# Reshaping a nanobody against ribosomal protein uL24

The target was uL24, a protein of the large ribosomal subunit, from Cupriavidus taiwanensis.

Target sequence: MNKIRKGDEVIVLTGKDKGKRGTVQAVLGDKVAVQGVNIAKKHARPNPMLGTTGGVVDKVMPLHISNVALVDANGKPSRVGIKVEDGKRVRVLKTTGAVVAA

Starting nanobody: DVQLVESGGGLVQPGGSLRLSCAASGRTVSTLTTGWFRQAPGKEREFVVAIGRSGYTEDAVSLEGRFTISRDNAKNTVYLQINSLRPEDTAVYYCASNESKYYFDYSYKEFFDYWGQGTLVTVSS

The predicted pose of the binder on its target:
Amino acid sequence: MNKIRKGDEVIVLTGKDKGKRGTVQAVLGDKVAVQGVNIAKKHARPNPMLGTTGGVVDKVMPLHISNVALVDANGKPSRVGIKVEDGKRVRVLKTTGAVVAA
Amino acid sequence: DVQLVESGGGLVQPGGSLRLSCAASGRTVSTLTTGWFRQAPGKEREFVVAIGRSGYTEDAVSLEGRFTISRDNAKNTVYLQINSLRPEDTAVYYCASNESKYYFDYSYKEFFDYWGQGTLVTVSS
């Protein structure tokens, strides 16, 4: 299932982050990590050898792929289809028919 | 844009130690999360240890602390110190990095954008 790939811009469809957009940083099976989305706070321990003082850091947490969609040129969420174009399989946005750039 | 070159691999005896280097270019290592992964013949690439931009480190629990990561900003280089080498540590060791300001689970190779070509470590029996 390669409909959502690293580097895609997606919009969150449900939950606390509904409506947020971000770039897919990683695809982890049926989950995706999206920059700036689904952020949890983590307490990082100090490490004096490396000069770190610790503190609260923002950790990107994966979310289920069904909770995001690619964003079309009109800013709307779109499902992704696969079509053969000039002998090649390409991703297309079902809302606009536009080919998704890799 | 970021390039990573590993070095320092070779043949070592069990119980020995080895330090691998990952020289970075294109970005300073203080702005990268950098990790080490390894791949034994016929096995999947597995997480060893990583250091985040802030200096927070995370290592694979199964390796029992034998693998230590450090960073030298002046040389733009990340090091992997491997102690108490065992035959099962024989693998190609890869350096990997990511530019994100967000912390992430370093054990997932899918988060890393830049990869070196690897350096072979062989532990003789």

The site spanned target strand residues Q25–L28, A33, I39, K42 and V57–V60, plus loop residues including K6, Q35, G36 and L50. The nanobody reached it mainly through CDR3, helped by CDR2. Numbering is sequential along each chain, not an antibody scheme.

All structures and outcomes came from computation, not experiment. Each round modified the parent sequence, meaning the best design so far, and all substitutions were in the binder.

## Round 1: Y56W and Y108Q

Let's talk about Y56W with Y108Q. The pair was predicted to hurt binding. Y56 had rested against target K42 and A44, and Y108 against target L28. The variant could not be placed reliably, so neither the bulkier tryptophan nor the lost aromatic ring could be singled out.

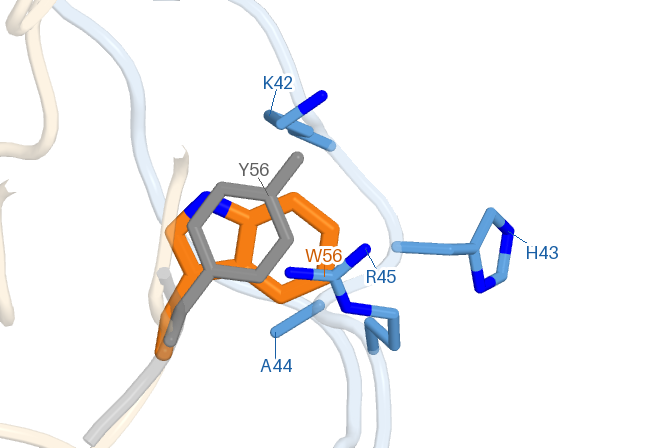
Y56W near target K42 and A44, with the old side chain gray, the new one orange and target residues blue. These views use one predicted model apiece and draw its polar contacts as dashes; the text follows the consensus of the predictions, so the two can differ.

## Round 2: S100Y, Y108W and F112R

S100Y, Y108W and F112R appeared to impair predicted binding severely. S100 had grazed target Q25, Y108 had covered target L28, and F112 had made a backbone hydrogen bond to target K6. No dependable complex emerged. Added bulk or a positive charge near K6 may have been responsible.

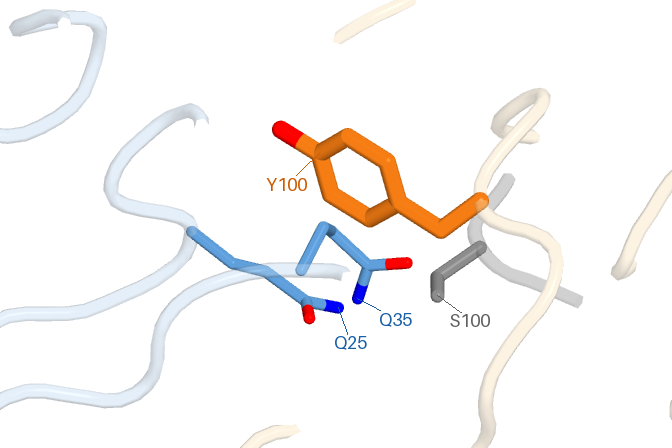
S100Y beside target Q25 and Q35.

## Round 3: I51V and F111Y

I51V and F111Y in the binder: likely a better binder than the parent sequence, by prediction. The smaller V51 still touched target L50. Y111 kept the packing on target Q25, A26, L28 and A33 and added a backbone hydrogen bond to Q25, while binder F104 settled onto target Q25 and V60. This suggested a better-seated CDR3, though neither substitution could claim the credit alone. Both were carried forward.

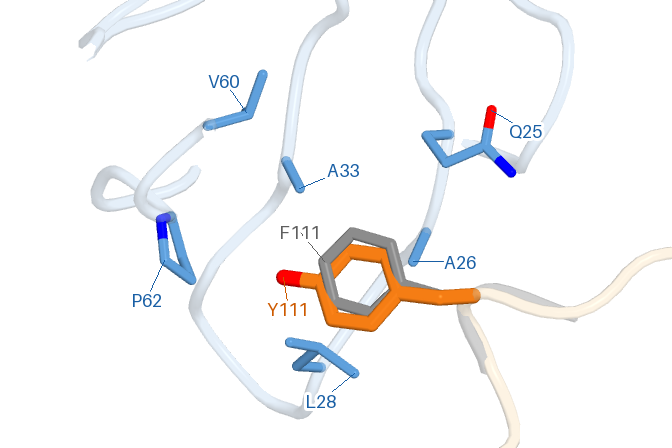
F111Y among target Q25, A26, L28 and A33.

## Round 4: V51I, Y102N and D113E

One would expect the V51I, Y102N, D113E variant to bind much more weakly than the parent sequence. Its placement was uncertain. V51I merely restored the original residue, and D113E lengthened the acid that had paired with target K6. Y102N seemed the likeliest culprit, since it removed a ring spanning target Q35, G36, I39 and V60.

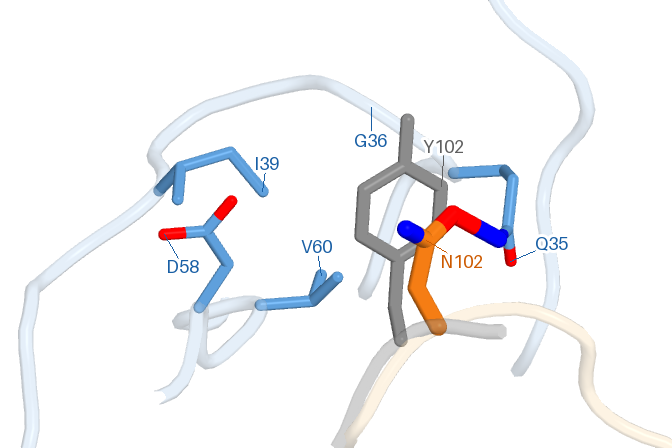
Y102N near target Q35, G36, I39 and V60.

## Round 5: N98L, Y111F and F112D

Next, N98L, Y111F and F112D. Together they were predicted to hurt binding badly, and gave no trustworthy model. N98 had only brushed target Q25, and Y111F was a reversion. That cast suspicion on F112D, which put a charge in place of a hydrophobic ring where the backbone met target K6.

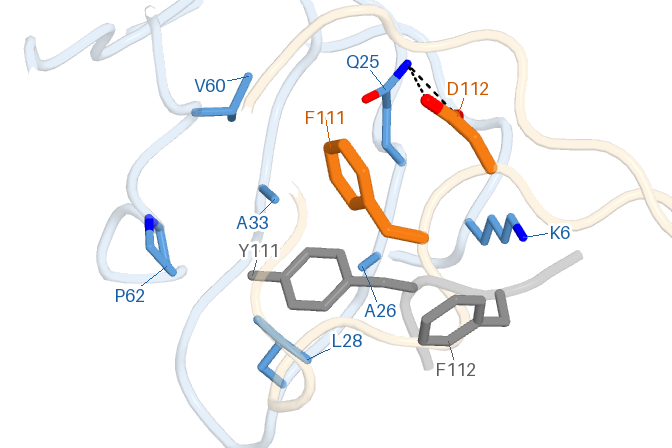
Y111F and F112D near target K6, Q25 and L28.

## Round 6: F104W and F112I

F104W with F112I appeared to weaken modelled binding sharply. F104 had packed against target Q25 and V60, whereas W104 only skimmed Q25, and binder V51 left target L50. I112 retained the backbone bond to target K6, so that bond alone was apparently not enough.

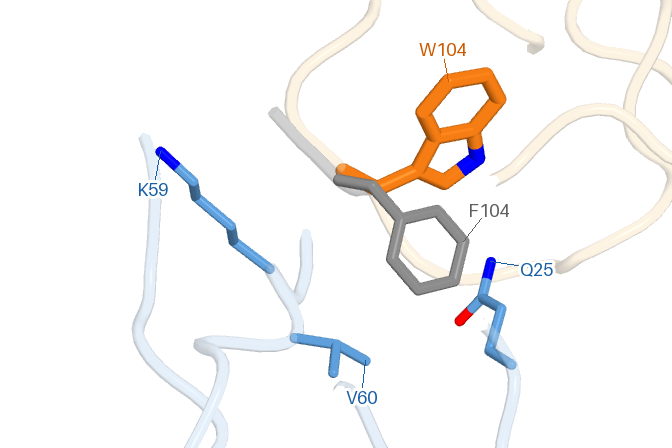
F104W near target Q25 and V60.

## Round 7: V51Y, Y102S and F104V

V51Y, Y102S and F104V: a far poorer predicted binder than the parent sequence. The variant had no reliable position on the target. It enlarged the residue facing target L50 and removed both rings flanking target V60, plausibly giving up much of the hydrophobic contact.

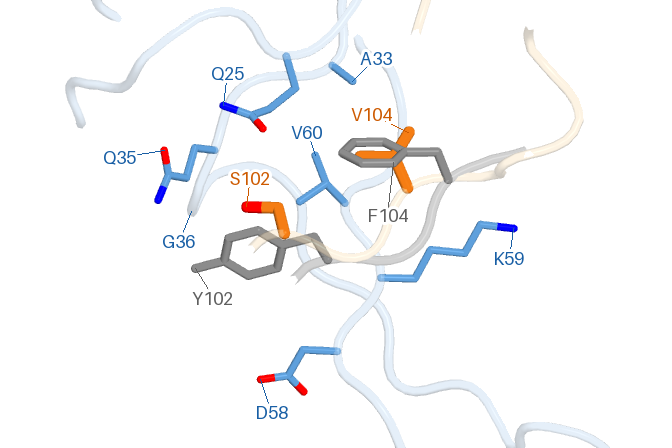
Y102S and F104V near target Q25, Q35 and V60.

## Round 8: S100A, Y103H and D113Q

One would expect S100A, Y103H and D113Q together to loosen binding. A100 remained peripheral, and H103 preserved the backbone pairing with target D58 and V60. Neutral Q113, however, lost the salt bridge to target K6, a plausible cost. Binder Y102 also slipped off target Q35, and F104 off target Q25 and V60.

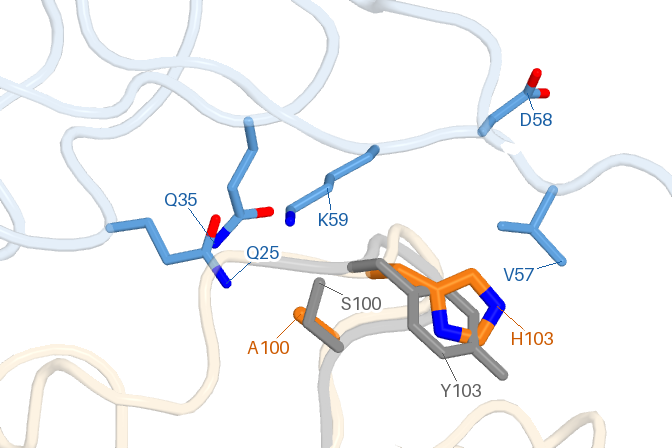
Y103H and S100A near target Q25 and V57–K59.

## Round 9: T33N, Y103D and Y106W

Let's talk about T33N, Y103D and Y106W. They were predicted to help binding. Positions 33 and 106 made no lasting target contact before or after. D103 kept the backbone pairing with target D58 and V60 and the contact with K59, but vacated V57. Binder S54 then reached target V57, while Y56 packed against and hydrogen-bonded to target K59.

A short acid may have suited the nearby lysine and made room for CDR2, though it was not tested alone. All three substitutions were carried forward.

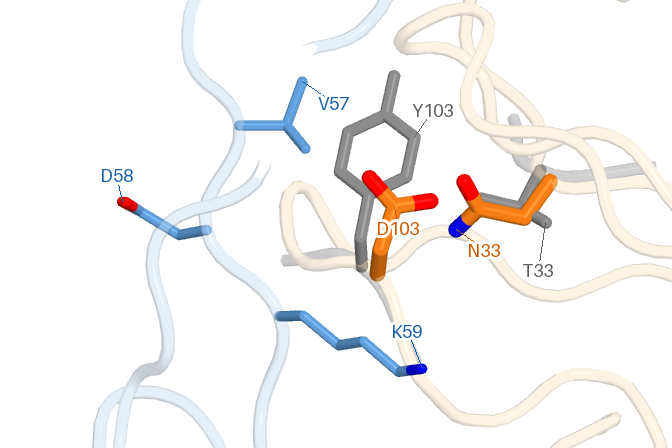
Y103D beside target V57, D58 and K59.

## Round 10: F104S, E110Q and D113N

F104S, E110Q and D113N appeared to impair predicted binding. S104 lost the ring's packing on target Q25, A33 and V60. Q110 kept its contacts with target K6 and L28, but N113 offered K6 a hydrogen bond instead of a salt bridge. Binder S100 gained a bond to target Q25 as Y111 lost one. Reduced packing and charge attraction probably both mattered.

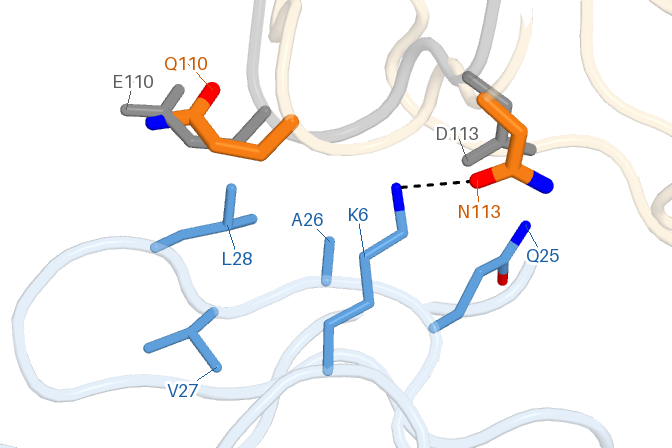
E110Q and D113N near target K6, Q25 and L28.

## Round 11: N98S, D103Y and Y111F

N98S, D103Y and Y111F: likely a poorer binder than the parent sequence in the model. Positions 98 and 111 kept their contacts, including the latter's backbone bond to target Q25. Y103 reclaimed target V57 but lost its backbone bond to target D58. Binder S54 and Y56 lost their hold on target V57 and K59, consistent with crowding by the ring.

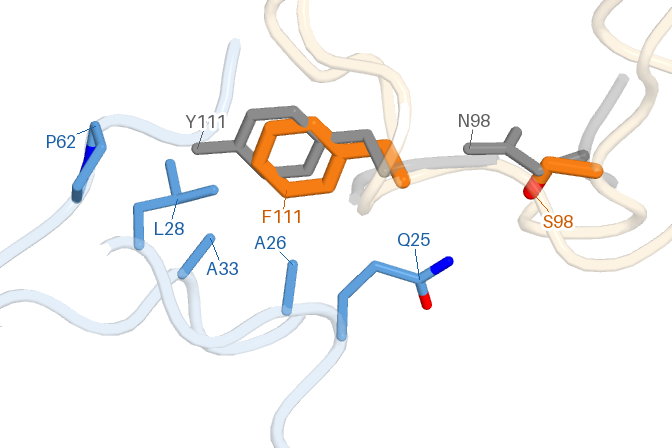
Y111F and N98S near target Q25, A26 and L28.

## Round 12: D103I and Y111F

One would expect the D103I, Y111F variant to bind more weakly than the parent sequence. F111 again preserved its contacts. I103 kept the backbone pairing and added target K42 and V57, yet binder S54 and Y56 again withdrew from target V57 and K59. More packing at 103 apparently did not compensate.

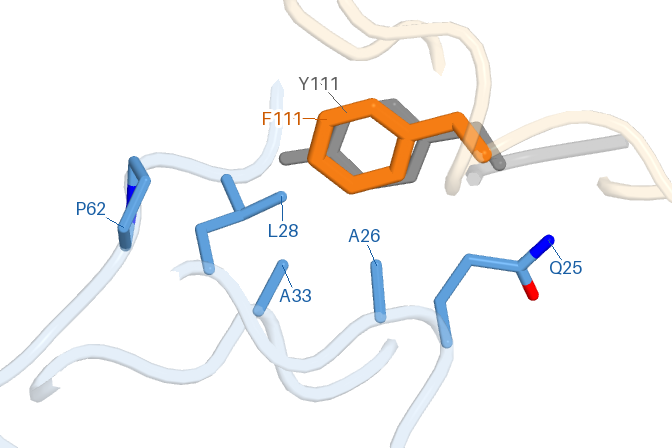
Y111F among target Q25, A26, L28 and A33.

## Round 13: V51F, D105W and F112Q

Consider V51F, D105W and F112Q. They were predicted to damage binding heavily. V51 had touched target L50, D105 had grazed target K59, and F112 had bonded to target K6 through its backbone. With two large rings added and one removed, no credible complex emerged, leaving the cause unresolved.

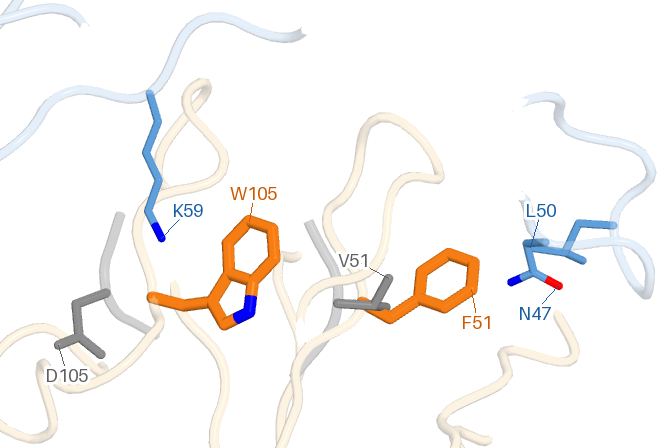
V51F and D105W near target L50 and K59.

## Round 14: G52M, S100F and Y111H

G52M, S100F and Y111H appeared to reduce predicted binding greatly. M52 stayed off the target, F100 packed on target Q25 and Q35, and binder E58 and D103 gained salt bridges to target K42. But the smaller, more polar H111 lost target L28 and A33, and binder S54 and Y56 released target V57 and K59. Those losses presumably outweighed the gains.

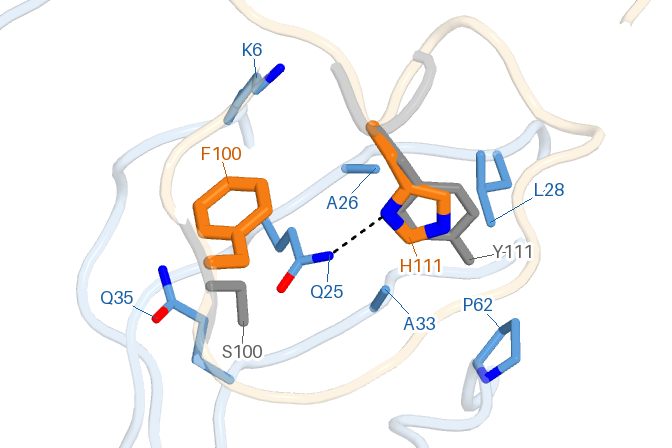
Y111H and S100F near target Q25, L28, A33 and Q35.

## Round 15: F104W and Y111N

F104W and Y111N: a much poorer predicted binder than the parent sequence. W104 extended its packing to target V34 and Q35, but N111 kept only the backbone bond to target Q25. Binder E110 and F112 lost their bonds to target K6, and Y102 left target I39. The ring at 111 may have been anchoring the loop.

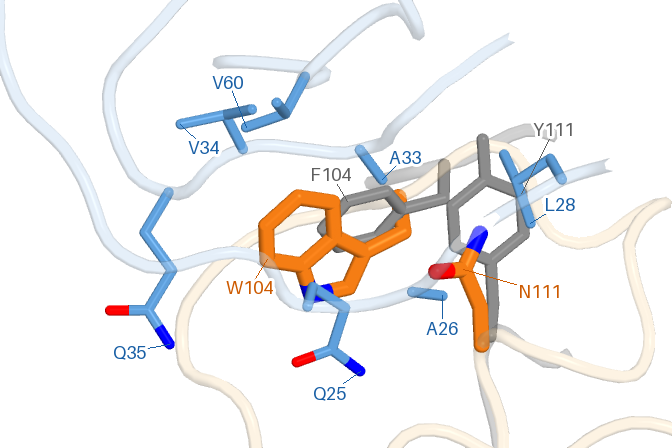
F104W and Y111N near target Q25, L28, A33 and V60.

## Round 16: E58R, S100N and D103N

One would expect E58R, S100N and D103N to weaken binding. R58 lost the salt bridge to target K59, and N103 kept only its backbone bond to target V60. N100 gained a hydrogen bond to target Q25, but binder S54, Y56 and R71 lost packing on target V57, K59 and L50, respectively. Removing two acids and adding a positive charge probably suited this lysine-bearing strand poorly.

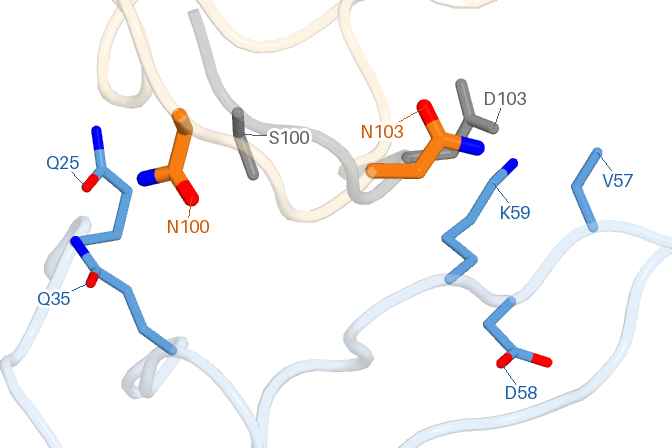
D103N and S100N near target Q25, Q35 and V57–K59.

## Round 17: Y111W and F112W

Let's talk about Y111W with F112W. The pair was predicted to hurt binding substantially. W111 traded target A26 and L28 for V60, and W112 lost the backbone bond to target K6. Binder F104 picked up target L28 and P62, while S54 and Y56 left target V57 and K59. The larger rings seemingly shifted the loop.

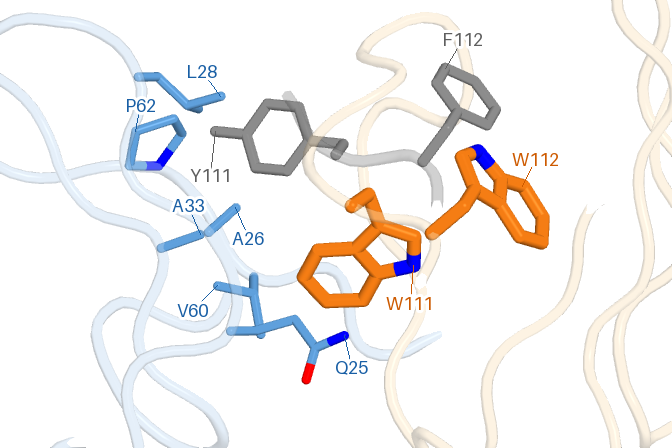
Y111W and F112W near target Q25, L28, A33 and V60.

## Round 18: E58D and Y111F

E58D with Y111F appeared to leave predicted binding about unchanged, and the parent sequence stayed. The shorter D58 lost the salt bridge to target K59, while binder R71 gained a backbone bond with target M49. F111 kept all its contacts. The hydroxyl therefore looked dispensable here, suggesting that position 103 mattered more in rounds 11 and 12.

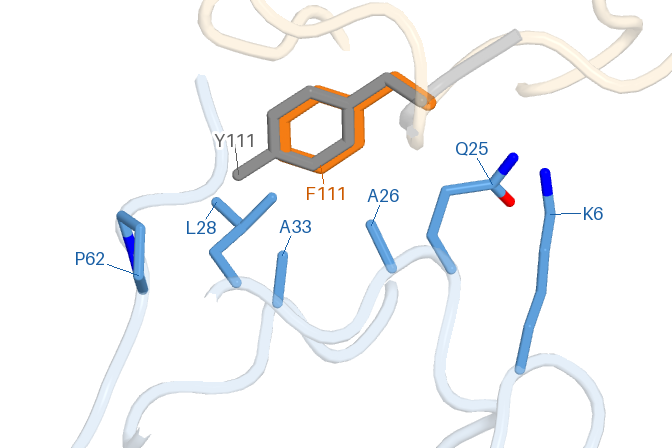
Y111F near target Q25, A26, L28 and A33.

## The resulting design

The best design came from round 9 and carried T33N, I51V, Y103D, Y106W and F111Y. It was predicted to bind far better than the starting nanobody, with moderate confidence in the interface.

Final sequence: DVQLVESGGGLVQPGGSLRLSCAASGRTVSTLNTGWFRQAPGKEREFVVAVGRSGYTEDAVSLEGRFTISRDNAKNTVYLQINSLRPEDTAVYYCASNESKYDFDWSYKEYFDYWGQGTLVTVSS

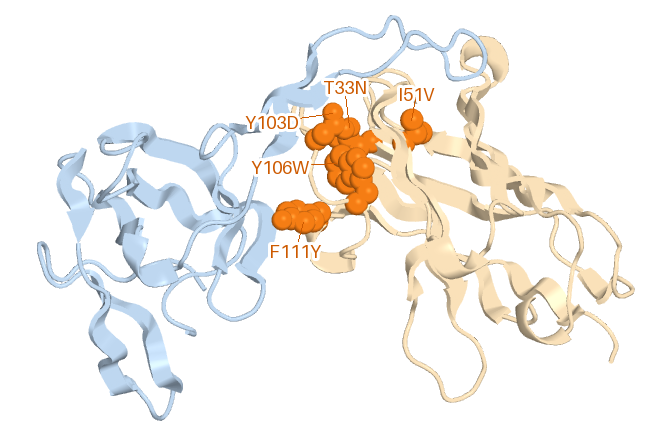
The final complex, with the target pale blue, the binder pale orange and side chains differing from the start as orange spheres.

## What this target wants from a binder

The predictions favored aromatic CDR3 side chains: Y102 over target Q35, G36 and I39, F104 against target Q25, A33 and V60, and tyrosine or phenylalanine at 111 over target A26, L28 and A33. Every variant replacing F112, or Y108 beside target L28, also fared worse, though substitutions were never tested singly.

They also favored acids near the target's lysines. Binder D113 paired with target K6, while D103 lay against target K59, bonded to the strand's backbone and apparently left room for binder S54 and Y56. A compact valine at 51 served target L50.

The predictions argued against neutralizing those acids, replacing the central rings with small polar residues, or enlarging 104, 111 and 112 to tryptophan. Extra contacts at one position often came with losses elsewhere.